# Tuning a nanobody against a Bacteroidota response regulator

The starting design is a 121-residue nanobody that lays its CDR3 loop across a response regulator from Bacteroidota, with support from its other loops and framework.

Starting nanobody: EVQLVESGGGLVQAGGSLRLSCAASGRTSSITSMGWFRQAPGKERTFVARIGWSDGSTYYADSVKGRFTISRDNAKNTVYLQMNSLKPEDTAIYYCAAKTIDPSLTIADYWGQGTQVTVSS

Target: MANEDKKIFICDDDQGILDVLEIILESQGYMIFKEIDSTLLFNKLKEEKGDLLLLDLWMPVLSGHELINIIRKDPQTKKLPIIVLSASRNEKDMALNAGANQFISKPFDMDEIITSVEKIIK

In silico complex, binder last:
């Protein structure tokens, strides 16, 4: 009900994962913006104000912490909540140090995503 | 679960070519994409290429675009990385990776053990 004005960006280079996450989170009432190309993500975040970024660290051009650093340095995006999705403990520490707000370990199910999003977005 | 086994690494002179293979086994019906990453000594693992499992779409890191080609063999659950015009900076351990969505909608990544590629000048 209160979720209808909340905008979530999802960045993942796998279209199947983007589509599944979109379906599940839209069922919770969120507005979803998908981005398959991580090099386009930052410009889209500046064009459309979002309330949360879900970011997979399977990224083709930039390491995940570099993208988070770019987001944290720009006045328009520096306060954006970021949840990182990854299998690696090393990536967890690097992402949190770069300024991510939460980390979800793979494997994860859809209940974990729903709960984590609710917690950070309220 | 999914198991990934890489092969085809080795020592090659600059300007040469290698073809890496990655065979997937186990619950391969859950695979949504496969790809290659590489890790040079003392550096982070970095993306090289990926291929979508159902649509065959491909994507490459800028540093390898035009030199490397990712492909798949549908019948064998195998992906390949053809590496041409190799440079010393391509020296790394190359890891195969797979993204999966199982029927319960659990999302996971799987990684191979890696294969060493060494490019001498």

Numbering is sequential along each chain, rather than by an antibody scheme. In CDR3, Lys99 reaches the target's acidic cluster of Asp12, Asp13 and Asp56, while Ile101, Leu105 and Ile107 cover a hydrophobic patch. CDR1 hydrogen-bonds to target Asp14, and framework Phe37 and Phe47 rest on target Trp58 and Pro60.

All structures and binding outcomes here are computed, not measured. Each mutant is built from the template, the best design so far, and its swaps carry forward only if it does better.

## Ala97Leu, Lys99Ala and Ile107Ala

What is the predicted effect of these swaps on binding? Strongly negative. In the template, Ala97 touches target Trp58, Lys99 forms salt bridges with the acidic cluster, and Ile107 nestles against target Ile17, Leu21, Phe108 and Met110. The mutant cannot be placed reliably. Losing both charge pairing and hydrophobic contact is a plausible cause, though no swap is isolated.

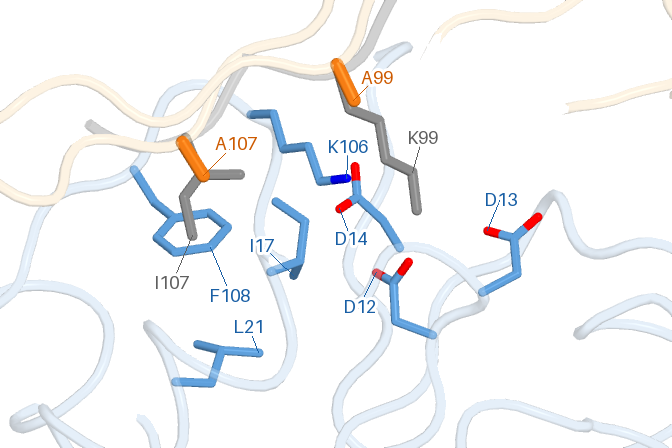
Ile107Ala and Lys99Ala, with old side chains gray and new ones orange, near target Asp12, Asp13, Ile17 and Phe108 in blue. The close-ups each come from a single predicted structure, whose polar contacts are dashed; the description keeps to bonds found in a majority of the models.

## Gly35Ala, Leu105Asp and Ala108Ile

Could you tell me whether this trio improves predicted affinity? No, affinity drops. Leu105 lies against target Met110, whereas aspartate only grazes that area, probably a poor home for a charge. Ile108 keeps alanine's contact with target Pro107, and position 35 loses its faint touch on target Trp58.

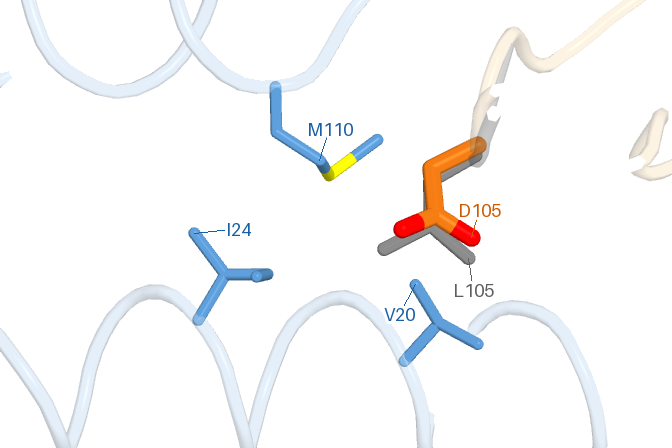
Leu105Asp beside target Val20, Ile24 and Met110.

## Ser29Asp, Ser104Gly and Ala108Ser

Is this mutant predicted to bind worse than the template? No, they are comparable. Binder positions 29 and 104 make no lasting contact before or after, which may explain their tolerance. Ala108 rests on target Pro107, while serine just brushes it and target Lys106. The template stays.

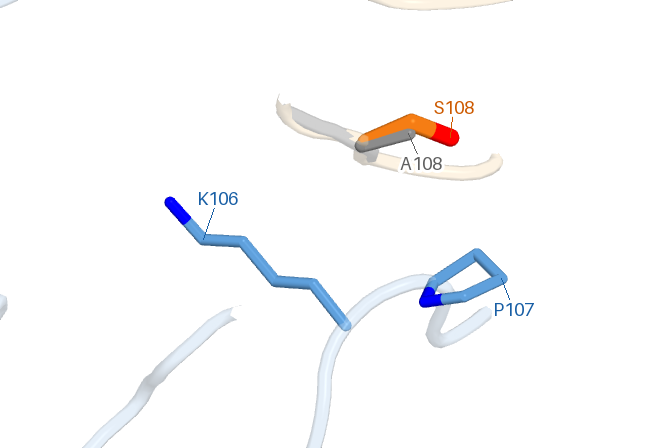
Ala108Ser beside target Lys106 and Pro107.

## Ile101Phe

Is Ile101Phe predicted to improve on the template? No, it is a large step backward. Isoleucine fits against Ile17 and Val20 on a target helix. Phenylalanine keeps Val20 but trades Ile17 for target Met110, suggesting that the ring fits this helix poorly. A new backbone hydrogen bond between binder Leu105 and target Met110 does not compensate.

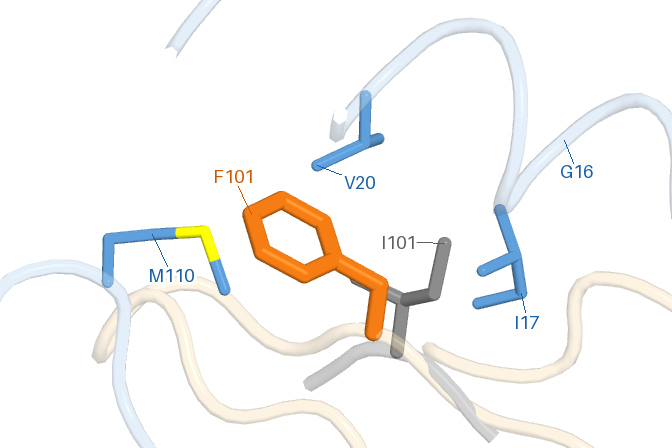
Ile101Phe among target Gly16, Ile17, Val20 and Met110.

## Thr32Ile, Thr106Trp and Ile107Val

What effect are these swaps computed to have on binding? A very negative one. In the template, Thr32 hydrogen-bonds to target Asp14, Thr106 skims the loop around target Phe108, and Ile107 sits in the hydrophobic patch. The mutant has no dependable binding position. The lost hydroxyl, the bulky tryptophan or the shorter valine could each contribute.

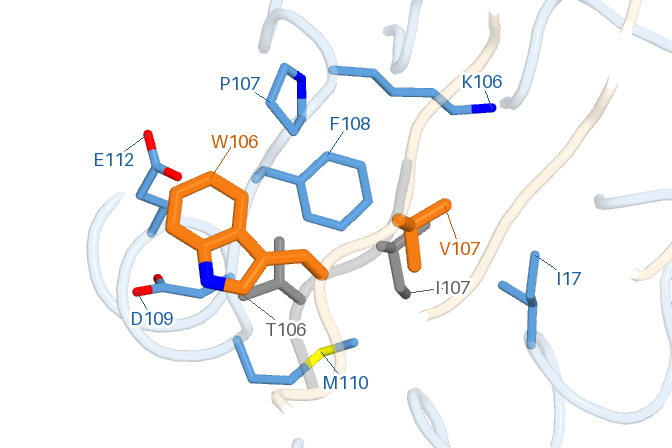
Ile107Val and Thr106Trp near target Ile17, Pro107, Phe108 and Met110.

## Gly35Ser

Does Gly35Ser improve the modelled affinity? Yes, affinity improves. This CDR1 glycine only grazes target Trp58, and serine has no persistent target contact, so direct contacts do not explain the gain. Binder Ile101 now also meets target Gly16, perhaps reflecting a small shift in how the loops sit. This mutant becomes the template.

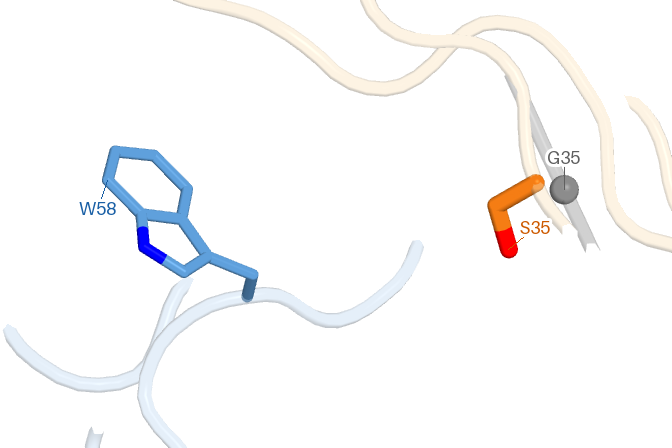
Gly35Ser near target Trp58.

## Ala108Leu

Is Ala108Leu expected to bind worse than the template? Yes, far worse. Both side chains lie against target Pro107, so the contacts leave the drop unexplained. Given the earlier tolerance of serine, this CDR3 position may be best suited to a small residue.

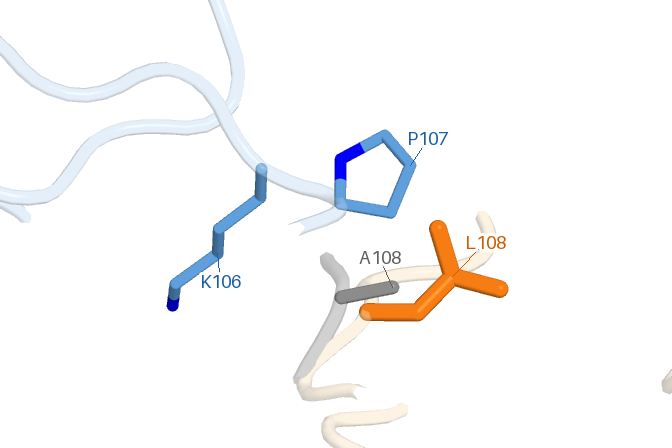
Ala108Leu beside target Lys106 and Pro107.

## Ile107Ser

Would you say Ile107Ser is a predicted improvement? No, it is a major setback. Ile107 contacts target Ile17, Leu21, Phe108 and Met110, and its backbone hydrogen-bonds to that of Phe108. With serine, no convincing complex emerges. This lone swap suggests that isoleucine is a hydrophobic anchor that a small polar side chain cannot replace.

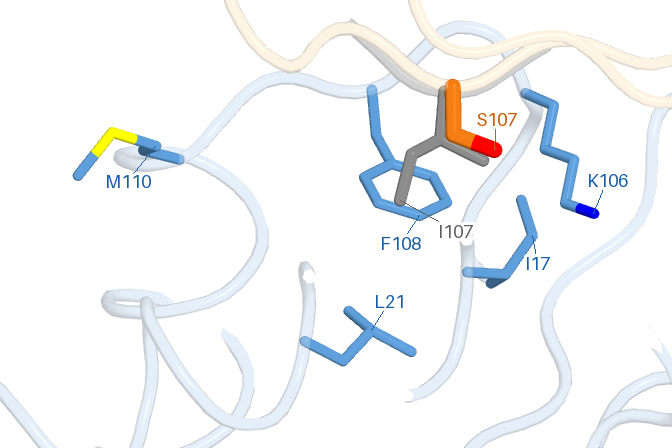
Ile107Ser among target Ile17, Leu21, Phe108 and Met110.

## Leu105Glu

What is the predicted effect of Leu105Glu on binding? Negative. Leucine's packing against target Met110 gives way to glancing contact with target Phe108, Asp109 and Met110. As with the earlier aspartate, an acid seems ill suited to a greasy surface beside a negative charge.

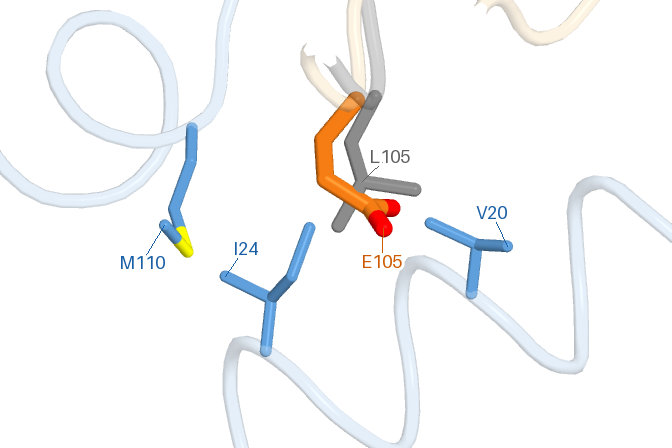
Leu105Glu beside target Val20, Ile24 and Met110.

## Lys99Asn, Ala108Thr and Asp109Val

Can you tell whether these swaps raise the computed affinity? No, it falls sharply. In the template, Lys99 pairs with the acidic cluster, Ala108 meets target Pro107, and binder Asp109 forms a salt bridge with target Lys106. The mutant's placement is uncertain. Short, neutral asparagine cannot reproduce lysine's salt bridges, a likely cost, although the other swaps may share the blame.

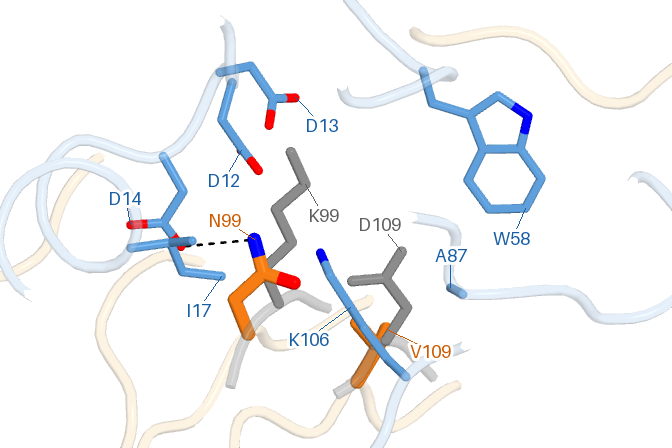
Lys99Asn and Asp109Val near target Asp12, Asp13, Asp14 and Lys106.

## Thr32Ser, Leu105Phe and Asp109Ser

Is this mutant's predicted binding worse than the template's? No, it is better. Ser32 preserves the hydrogen bond to target Asp14. Phe105 keeps leucine's contact with target Met110 and adds target Val20 and Ile24.

Ser109 replaces the salt bridge to target Lys106 with a hydrogen bond and removes a negative charge near target Asp56. Binder Lys99 also no longer sits close to the like-charged target Lys106. Reduced repulsion or broader packing could help, but this mutant cannot separate them. All three swaps enter the template.

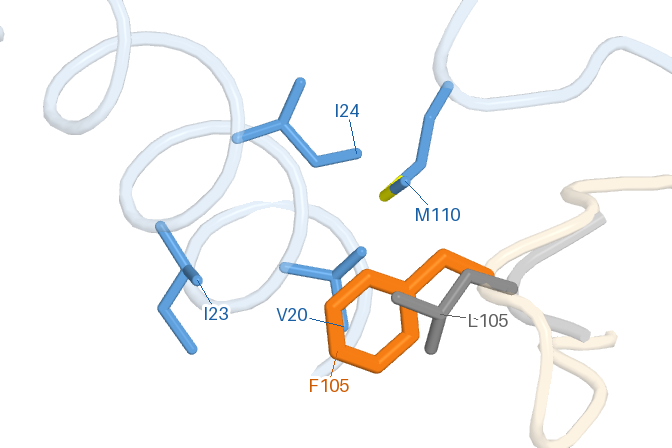
Leu105Phe among target Val20, Ile23, Ile24 and Met110.

## Ile101Thr

Is Ile101Thr predicted to be an advance on the new template? No, it is a step backward. Threonine retains contact with target Ile17 and Val20 but loses Gly16. The smaller, more polar side chain probably covers the helix less well, and a new hydrogen bond from binder Lys99 to the backbone of target Trp58 does not make up the difference.

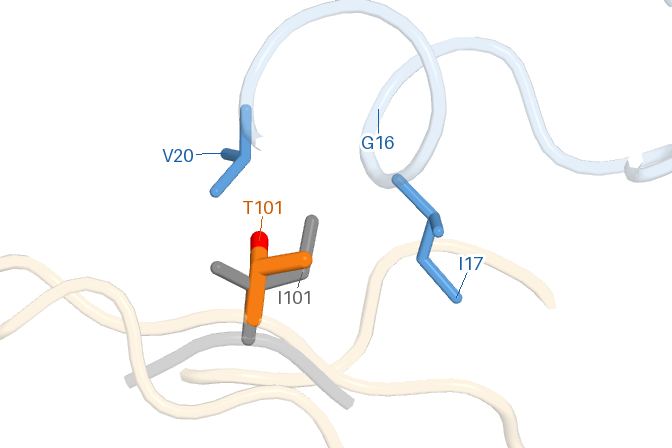
Ile101Thr beside target Gly16, Ile17 and Val20.

## Ser32His, Tyr59Trp and Ala108Leu

What is this combination's expected effect on binding? Heavily negative. The template's Ser32 hydrogen-bonds to target Asp14, while Tyr59 in CDR2 and Ala108 lean on target Pro60 and Pro107, respectively. With all three enlarged, no reliable arrangement is found. Ala108Leu is already damaging alone and may be enough, leaving the other swaps' effects unknown.

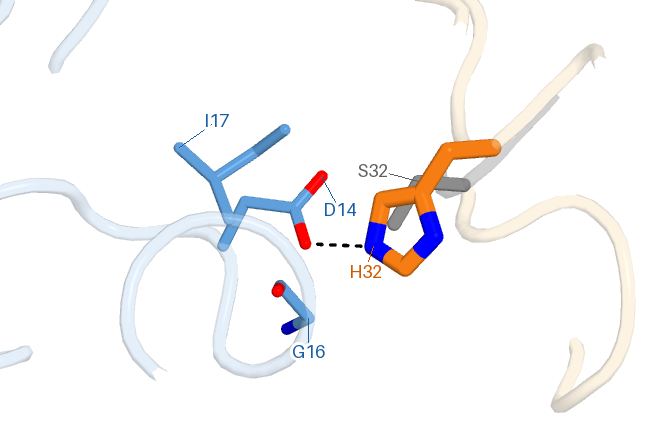
Ser32His near target Asp14, Gly16 and Ile17.

## Ser33Tyr, Ile107Leu and Ser109Asn

Do these swaps improve predicted affinity? No, it drops steeply. In the template, Ser33 and Ser109 hydrogen-bond to target Asp14 and Lys106, respectively, and Ile107 fits against target Ile17, Leu21 and Phe108. How the mutant would sit is unclear. Larger residues may disrupt the hydrogen bonds, or leucine's different branching may spoil the fit.

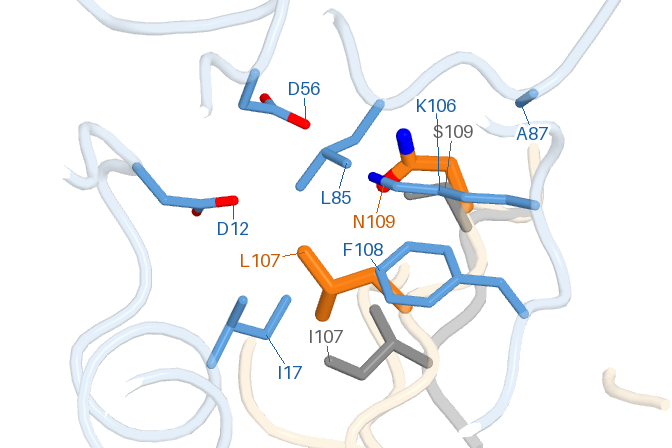
Ile107Leu and Ser109Asn, laid onto the earlier design's pose, near target Ile17, Asp56, Lys106 and Phe108.

## Phe105Leu

Is Phe105Leu modelled to bind worse than the template? No, they are about equal. Leucine gives up target Ile24 but holds Val20 and Met110. The ring therefore looks dispensable, suggesting that the earlier gain owes more to Thr32Ser, Asp109Ser or both. The template keeps Phe105.

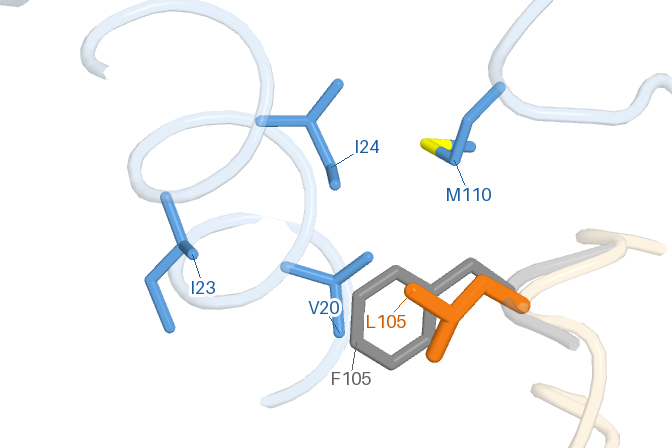
Phe105Leu among target Val20, Ile23, Ile24 and Met110.

## The resulting design

The best design carries Thr32Ser, Gly35Ser, Leu105Phe and Asp109Ser. It is predicted to bind far better than the start, with a confidently modelled interface.

Final nanobody: EVQLVESGGGLVQAGGSLRLSCAASGRTSSISSMSWFRQAPGKERTFVARIGWSDGSTYYADSVKGRFTISRDNAKNTVYLQMNSLKPEDTAIYYCAAKTIDPSFTIASYWGQGTQVTVSS

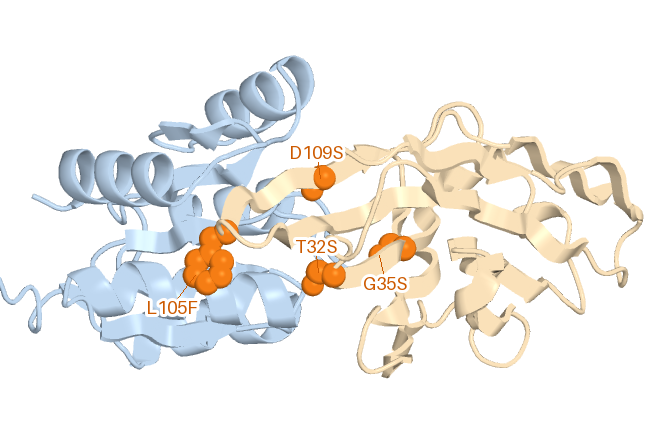
The whole final complex, with the target pale blue, the binder pale orange and side chains that differ from the start as orange spheres.

## What this target wants

The predictions favor a CDR3 that covers the hydrophobic patch with Ile107, Ile101 and either leucine or phenylalanine at 105. Beside it, Lys99 complements the target's acidic cluster, though lysine is never swapped alone. Serine is favored at binder position 35, apparently indirectly, and the best design uses serines at 32, 33 and 109 to hydrogen-bond with target Asp14 and Lys106. Binder Arg50 pairs with target Asp13, while aromatic Phe37, Phe47, Tyr59 and Trp111 cover target Trp58 and Pro60.

The predictions argue against acids at binder position 105, serine at 107, phenylalanine or threonine at 101, and leucine in place of the small Ala108. Shape appears to matter alongside hydrophobicity, so a larger greasy side chain is no guarantee of a better fit.